Side-chain edits in a minibinder against a ferritin-like diiron protein

The target was a ferritin-like diiron domain-containing protein from Planctomycetota.

Target sequence: MASEALINQLNEILKHEWTGVAQYSQASFIIEGVWREVYADKFLGDAKESFGHAQLVGEKISALGGVPVATRNEIKQSKNLVEVLEFSRDFEAKAVEMYTQAIELAEPQRSLVVFLEDILKEEQEGVDEYTKLLRDTPASHASMSGEPVRKSG

Starting binder sequence: NEYVREFEEGLTFLKDNGLGLSSFEFFHEKMMKKLAKRGVDDEVKEEIEEIYEEFIEEYLEEYLSR

The two are predicted to dock like this:
């Protein structure tokens, strides 16, 4: 049986995911700079990812007998690329914390833990990506041999 | 060529804002994909690759001399 604490935590996560839809979407609309569309495309993709997570979590809350929220928290916004990247890293890091807490509350329900872990993995990938974009140094880069490895996307 | 000039400006913008190798690689990869979809001549894409390689080499030399 799902606890009241777990349902409340899942609803805080859902609220955070709705915030991500709004925050990333707005970032994609307002970001400025040369070749802004490259970054706008990235932020729009992350808004879509937040929506997908919101759908999964919302459906789960309902299946567990809770009522999924339709609200969000306040967003952070900027036209400056570096600030948006920092907000995004912090946003994804908060999500990692929230899913981790939900997993603790879900134990020992293995199927629910696996469900949350699949989403947590994607949230951690987001943290790693934004962290690298903000703080990558030549000493930490695997291709620093002078011949960068080209990758297909 | 306008694409070549814009690519150089984008790299300089990223560097001036304190971003590093992963941001340069991300920008380069995404721009090359967009240019391929637009059917840009191979000669333009090749020039961009040369500029990118020179930019990375200079960046690494400058960074390692600190």
């Amino acid at each position: 049986m799902a606890s009241e604490a777990l349902i409340n935590q899942l609803n805080e996560i859902l609220k955070h995911e709705w915030t991500g839809v709004a925050q990333y979407s707005q970032a994609s609309f307002i970001i400025e700079g040369v070749w802004r569309e490259v970054y706008a495309d990235k932020f729009l993709g992350d808004a879509k990812e937040s929506f997908g997570h919101a759908q999964l979590v919302g459906e789960k809350i309902s299946a567990l007998g809770g009522v999924p929220v339709a609200t969000r928290n306040e967003i952070k916004q900027s036209k400056n690329l570096v600030e948006v990247l920092e907000f995004s890293r912090d946003f994804e890091a908060k999500a990692v914390e929230m899913y981790t807490q939900a997993i603790e509350l879900a134990e020992p329900q293995r199927s629910l833990v696996v469900f949350l872990e699949d989403i947590l993995k994607e949230e951690q990938e987001g943290v790693d990506e934004y962290t690298k974009l903000l703080r990558d140094t030549p000493a930490s880069h695997a291709s620093m041999s002078g011949e960068p490895v080209r990758k297909s996307g | 060529n306008e694409y070549v000039r814009e690519f150089e400006e984008g790299l300089t913008f990223l560097k001036d804002n304190g971003l590093g190798l992963s941001s340069f690689e991300f920008f380069h990869e995404k721009m090359m994909k967009k240019l391929a979809k637009r059917g840009v001549d191979d000669e333009v894409k090749e020039e961009i690759e040369e500029i990118y390689e020179e930019f990375i080499e200079e960046y690494l030399e400058e960074y390692l001399s600190r």

All structures, and all gains or losses in binding, were computed rather than measured.

1. The first step changed binder asparagine 17 to leucine and tyrosine 59 to phenylalanine. Asn17 had grazed target Asn80 and Val82, and Tyr59 target Pro138. Predicted binding was weaker, so the starting sequence remained the working design. No reliable pose emerged to implicate either edit.

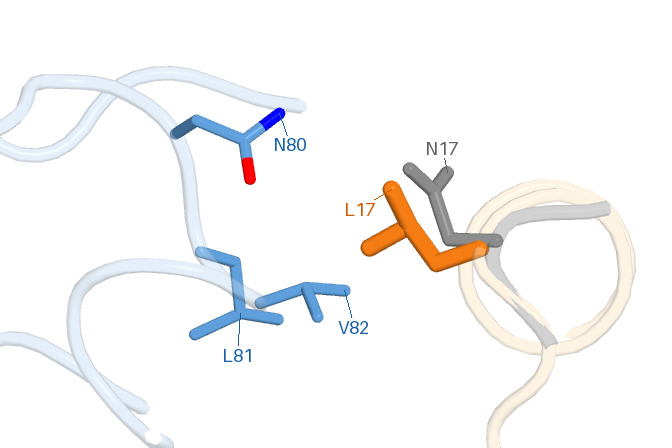
Asparagine 17 to leucine, overlaid on the earlier pose, with the old side chain gray, the new one orange, and target Asn80, Leu81 and Val82 blue. In every panel, a dashed line is a polar contact in that particular model; the text goes by what most predictions agree on, which may be fewer bonds.

2. Glutamate 53, in binder helix 3 and without a lasting target contact, became arginine. The edit was predicted to be tolerated but was not kept. Although binder Tyr3 now met target Trp35, Arg53 found no partner, which probably explains why reversing the charge mattered little.

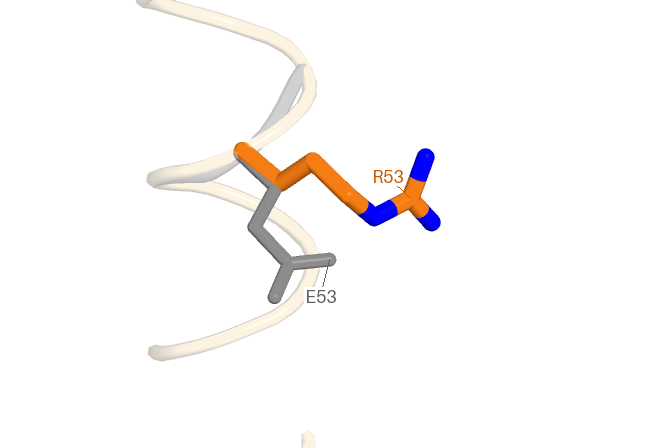
Glutamate 53 to arginine, with the old binder overlaid on the new pose.

3. In binder helix 2, phenylalanine 27, which rested against target Trp35 and Val38, became leucine. This was computed to be very unfavorable and was discarded. The variant could not be placed confidently; leucine may lack the broad surface needed to cover this hydrophobic patch.

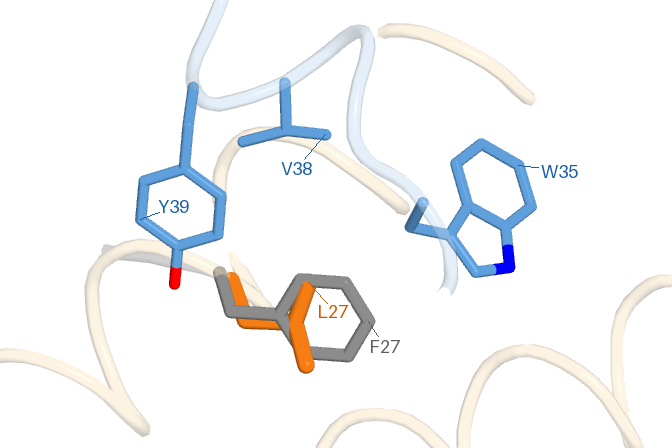
Phenylalanine 27 to leucine, overlaid on the earlier pose beside target Trp35, Val38 and Tyr39.

4. Binder methionine 31 was changed to tyrosine and arginine 38 to glutamate. Met31 had touched target Trp35, while Arg38 formed a salt bridge with target Glu37. The pair was predicted to be damaging and was dropped. Its pose was uncertain, but repulsion between glutamates or crowding by tyrosine could have been responsible.

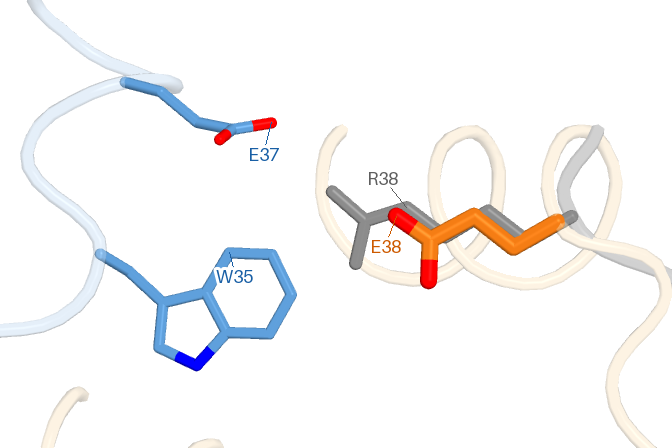
Arginine 38 to glutamate, overlaid on the earlier pose near target Trp35 and Glu37.

5. Leucine 60, lying against target Pro138 from binder helix 3, was shortened to valine. Predicted binding was essentially unchanged, and the working design kept leucine. Valine only brushed the proline, suggesting that close packing here contributed little.

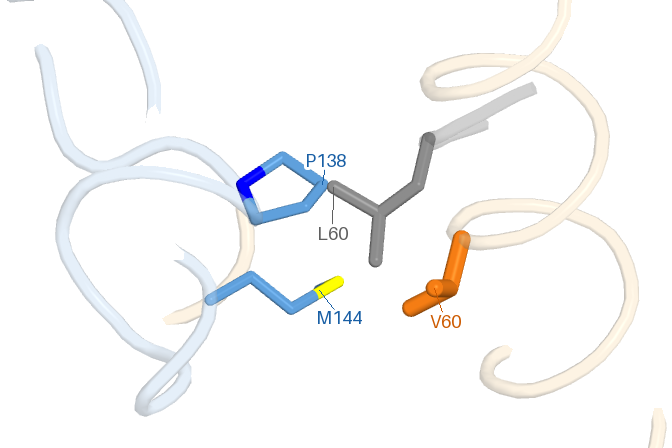
Leucine 60 to valine, near target Pro138 and Met144.

6. Binder isoleucine 51, also in helix 3 but without a stable target contact, became valine. The edit was computed to be favorable and entered the working design. Val51 likewise stayed off the target, while binder Tyr59 settled against target Pro138. The helix may have adjusted, but the contacts offered no direct explanation.

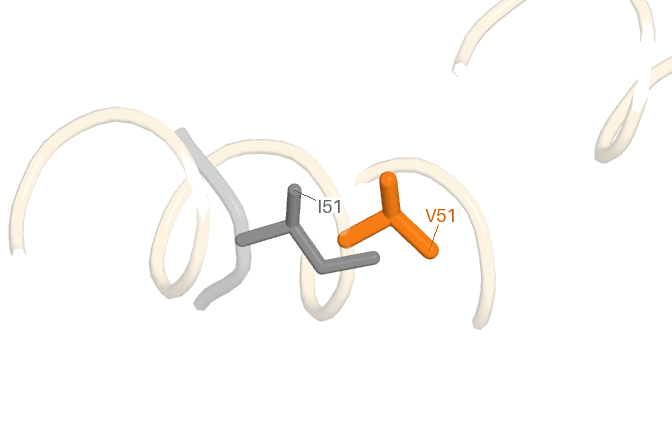
Isoleucine 51 to valine, with no target residue close enough to draw.

7. This step combined binder serine 22 to aspartate with phenylalanine 27 to leucine. Ser22 had hydrogen-bonded to target His141 and the Lys132 backbone; Phe27 had covered target Trp35, Val38 and Tyr39. Together they were predicted to be tolerated, and neither was adopted. Asp22 formed a salt bridge with target Arg135, whereas Leu27 retained only Trp35 and binder Lys34 lost contacts. A gain at one site may have offset a loss at the other.

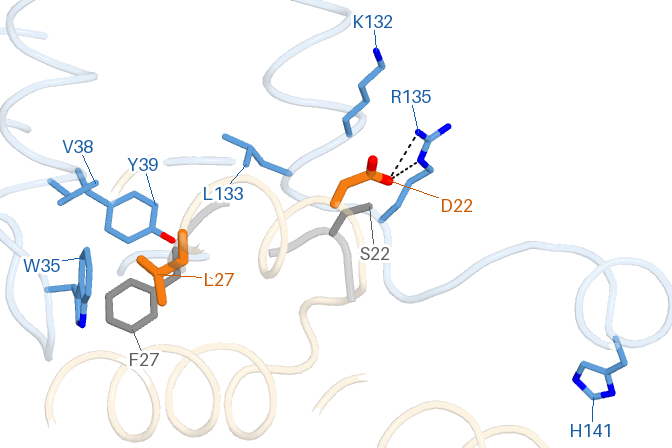
Serine 22 to aspartate and phenylalanine 27 to leucine, with target residues including Trp35, Val38, Lys132 and Arg135.

8. Serine 23, in binder helix 2 and hydrogen-bonded to the backbone of target Leu133, became tyrosine. Predicted binding was much weaker, so serine stayed. There was no dependable pose, but a large ring probably could not fit where serine approached the target backbone so closely.

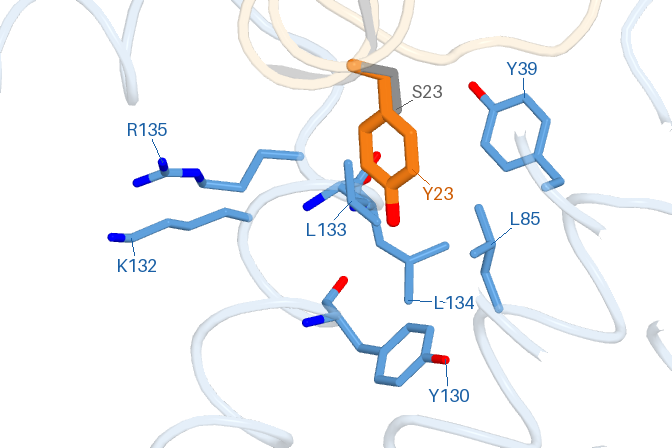
Serine 23 to tyrosine, overlaid on the earlier pose among target residues including Tyr39, Leu133 and Leu134.

9. Nearby, binder glutamate 25, which had no persistent target partner, became tryptophan. The edit was predicted to be severely damaging and was rejected. The pose became unreliable. Contacts did not explain the loss, though added bulk or the missing charge might have mattered.

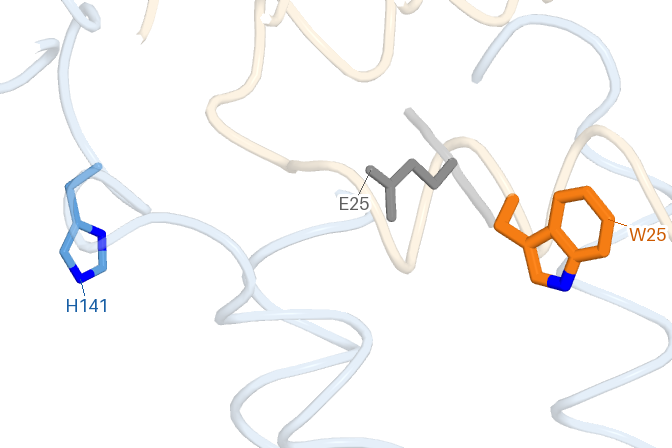
Glutamate 25 to tryptophan, near target His141.

10. Binder serine 22 became proline and leucine 64 became histidine. Ser22 had engaged target Lys132 and His141, while Leu64 had no regular contact. The combination was computed to be strongly unfavorable and was set aside. No trustworthy pose resulted. Proline lacks both serine's hydroxyl and its backbone amide hydrogen, so lost hydrogen bonds were plausible, although His64 could also have contributed.

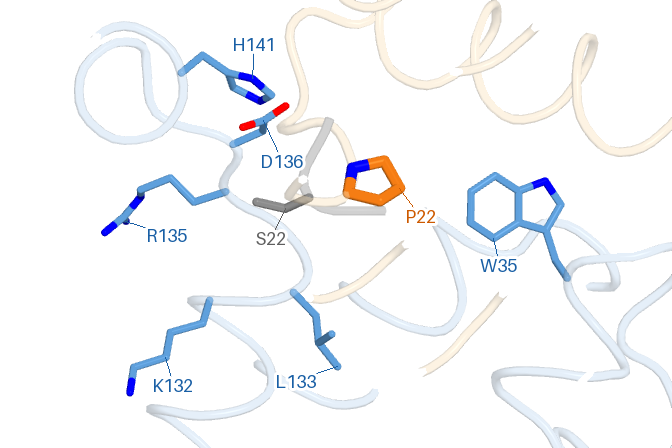
Serine 22 to proline, with target residues including Lys132, Arg135 and His141.

11. Phenylalanine 27 to leucine was tried alone in the Val51 binder, where the ring contacted target Trp35, Val38 and Tyr39. Predicted binding was far weaker, and phenylalanine remained. The model gave no convincing placement. Since this variant differed from that of step 7 only at position 22, Asp22 had apparently compensated there for the missing ring.

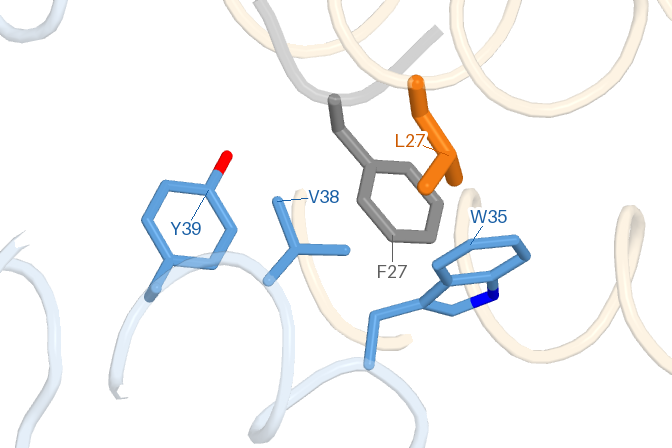
Phenylalanine 27 to leucine, beside target Trp35, Val38 and Tyr39.

12. Binder glutamate 6 was changed to asparagine and serine 23 to alanine. Glu6, in helix 1, had leaned on target Trp35, and Ser23 had bonded to the target Leu133 backbone. The edits were predicted to be highly damaging and were not retained. Asn6 left the target, and Ala23 made a hydrogen bond through its backbone to target Tyr39 instead. Losing either original contact could have been costly.

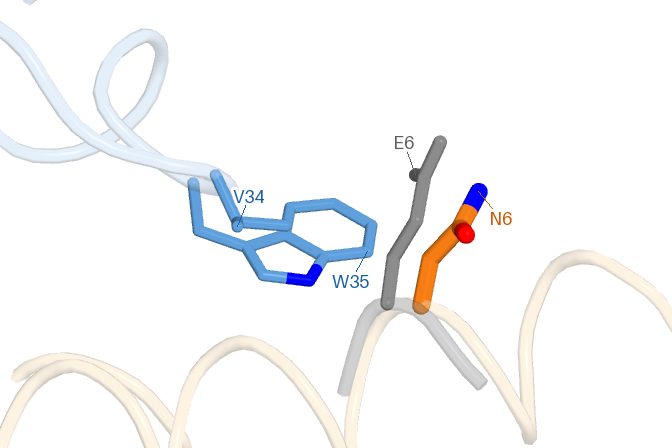
Glutamate 6 to asparagine, near target Val34 and Trp35.

13. Binder lysine 30 became arginine and tyrosine 59 became asparagine. Lys30 had lain against target Val38; Tyr59 had touched target Pro138 and hydrogen-bonded to the Asp136 backbone. Predicted binding weakened, leaving the working design as it was. Arg30 preserved the Val38 contact, but Asn59 disengaged and binder Tyr63 lost target Thr137. Shortening residue 59 seemed the likelier cause, though it was not tested alone.

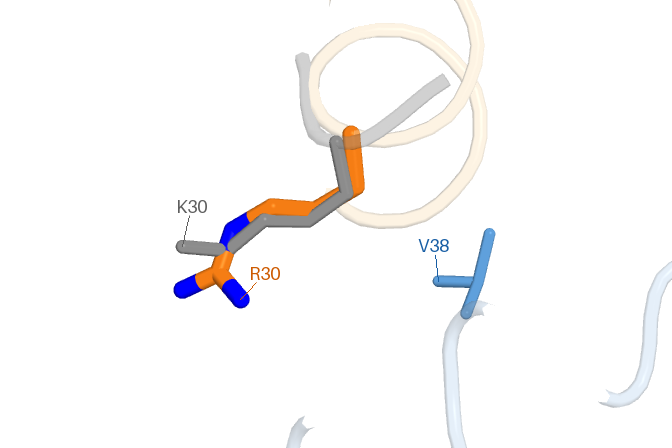
Lysine 30 to arginine, beside target Val38.

14. Binder glycine 10 to leucine was paired with tyrosine 63 to valine. Gly10 had skimmed target Val34, and Tyr63 had rested on target Thr137 and Pro138. Computed to be very unfavorable, the pair was discarded. With the pose unresolved, crowding at position 10 and poorer coverage of the target loop by valine both remained possible.

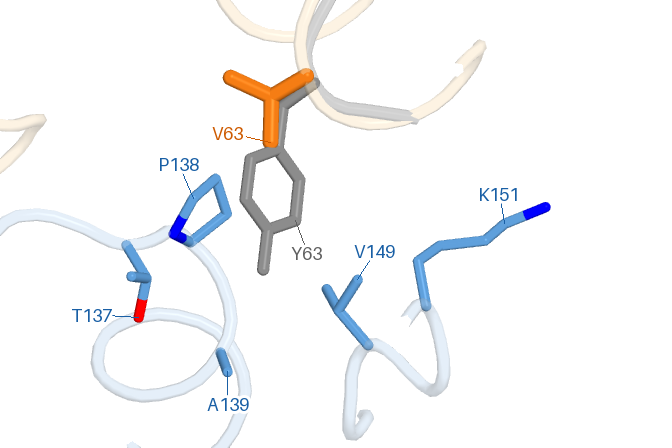
Tyrosine 63 to valine, overlaid on the earlier pose near target residues including Thr137 and Pro138.

15. Binder lysine 34 and tyrosine 59 both became phenylalanine. Lys34 had touched target Val38 and formed salt bridges with target Glu37 and Asp41; Tyr59 had engaged target Asp136 and Pro138. Predicted binding fell sharply, and neither edit was kept. The binder shifted, with Phe34 against target Trp35, Phe59 scarcely reaching Asp136, and the salt bridge from binder Arg38 gone. Aromatic packing apparently could not replace the lost polar interactions.

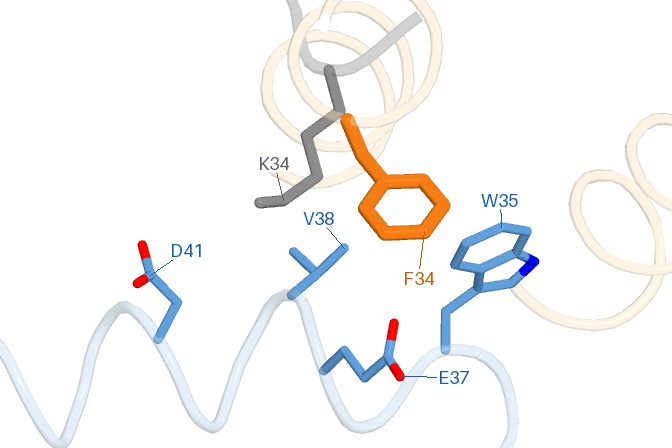
Lysine 34 to phenylalanine, with target Trp35, Glu37, Val38 and Asp41.

16. This step changed binder leucine 14 to tryptophan and serine 23 to tyrosine. Leu14 had lightly contacted target Tyr39 and Leu81, while Ser23 held the target Leu133 backbone. The variant was computed to be highly unfavorable and was dropped. It lacked a credible pose, and because Tyr23 alone had behaved similarly, little could be inferred about Trp14.

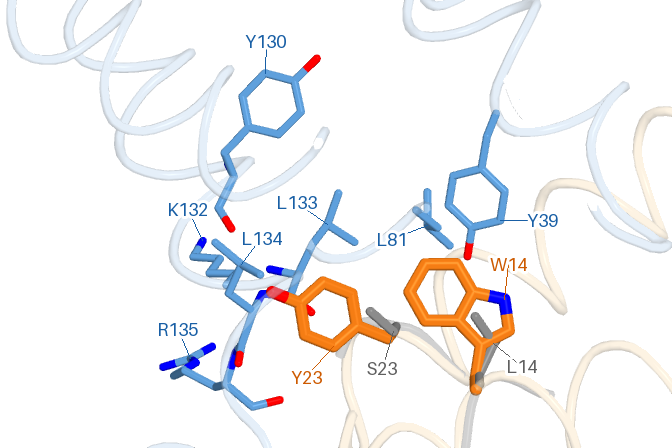
Serine 23 to tyrosine and leucine 14 to tryptophan, overlaid on the earlier pose with target residues including Tyr39, Leu81 and Leu133.

17. Binder lysine 34, the partner of target Glu37, Val38 and Asp41, became leucine. This was predicted to be damaging, so lysine stayed. Leucine still touched Glu37 but could form no salt bridge, suggesting that this acidic stretch of target helix preferred a long, positively charged side chain.

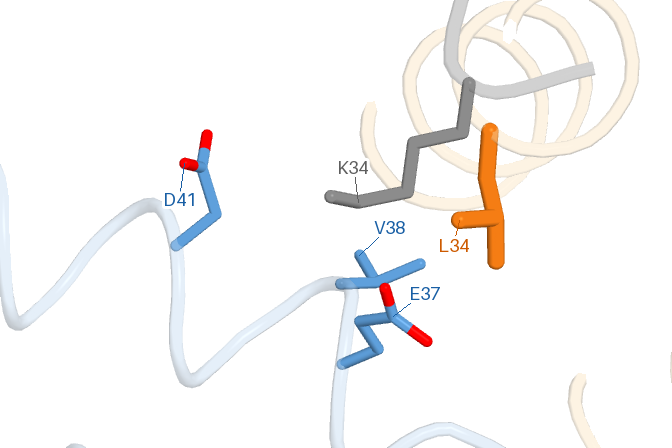
Lysine 34 to leucine, beside target Glu37, Val38 and Asp41.

18. Binder threonine 12 became glutamine and serine 22 became aspartate. Thr12 had no sustained target contact, while Ser22 had bonded to target Lys132 and His141. Predicted binding was much stronger, and both edits joined the working design. Gln12 remained uninvolved, whereas Asp22 lay against Lys132 and formed a salt bridge with target Arg135. The pose shifted, bringing binder Leu21 onto target Thr137 and moving binder Tyr59 and Leu60 off target Pro138. Placing an acid beside basic residues was the likely benefit, consistent with steps 7 and 11, although a contribution from Gln12 could not be excluded.

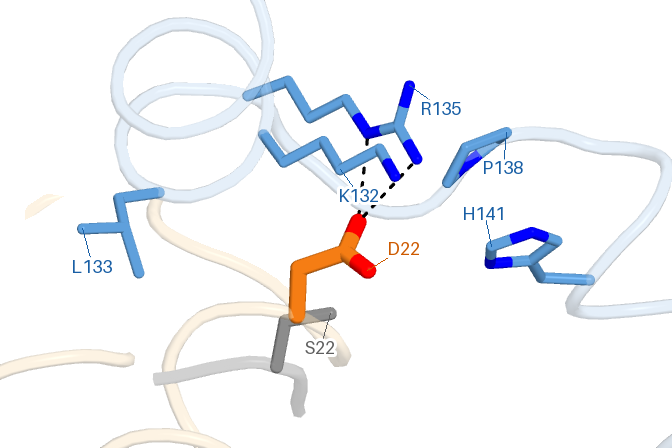
Serine 22 to aspartate, with target Lys132, Leu133, Arg135, Pro138 and His141.

19. The binder's own aspartate 41, in a loop with no consistent target contact, became serine. The edit was computed to be unfavorable and was rejected. Ser41 also had no partner; elsewhere, binder Arg66 lost its salt bridge with target Asp136 and binder Leu19 regained target Val82. The effect was presumably indirect.

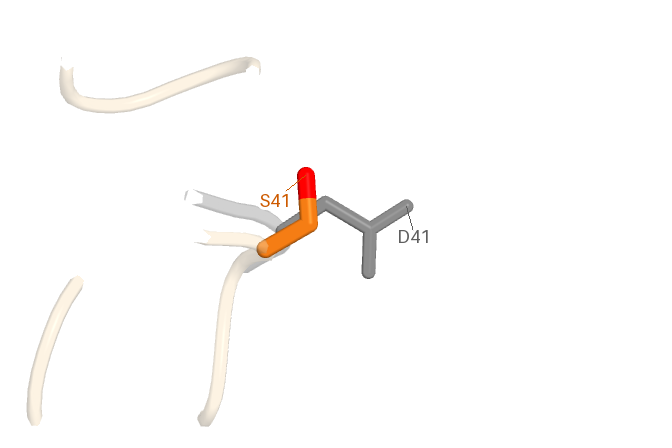
Binder aspartate 41 to serine, with no target residue close enough to draw.

The best design carried threonine 12 to glutamine, serine 22 to aspartate and isoleucine 51 to valine. Its interface was modelled with confidence, and its predicted binding was far stronger than that of the starting sequence.

Final binder sequence: NEYVREFEEGLQFLKDNGLGLDSFEFFHEKMMKKLAKRGVDDEVKEEIEEVYEEFIEEYLEEYLSR

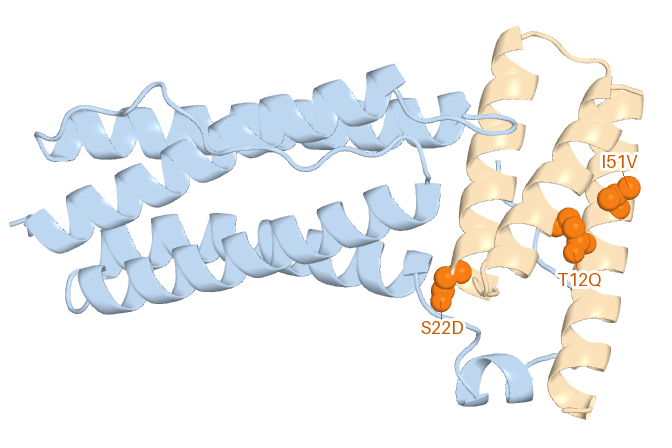
The final complex, with the target pale blue, the binder pale orange and the side chains changed from the start as orange spheres.

The predictions favored an interface built around binder helix 2: aromatic Phe27 against target Trp35, Val38 and Tyr39, positive Lys34 by target Glu37 and Asp41, negative Asp22 by target Lys132 and Arg135, and small, polar Ser23 at the target Leu133 backbone. Binder Phe26 shared the hydrophobic patch but was never varied. Paired edits gave less certain support to binder Arg38 near target Glu37, and to binder Tyr59 and Tyr63 along the target loop around Thr137.

The predictions argued against shrinking binder Phe27, making Lys34 hydrophobic, or placing large rings at positions 23 and 25. They also favored binder Val51 and Asp41, so residues without target contacts could not be assumed free to change.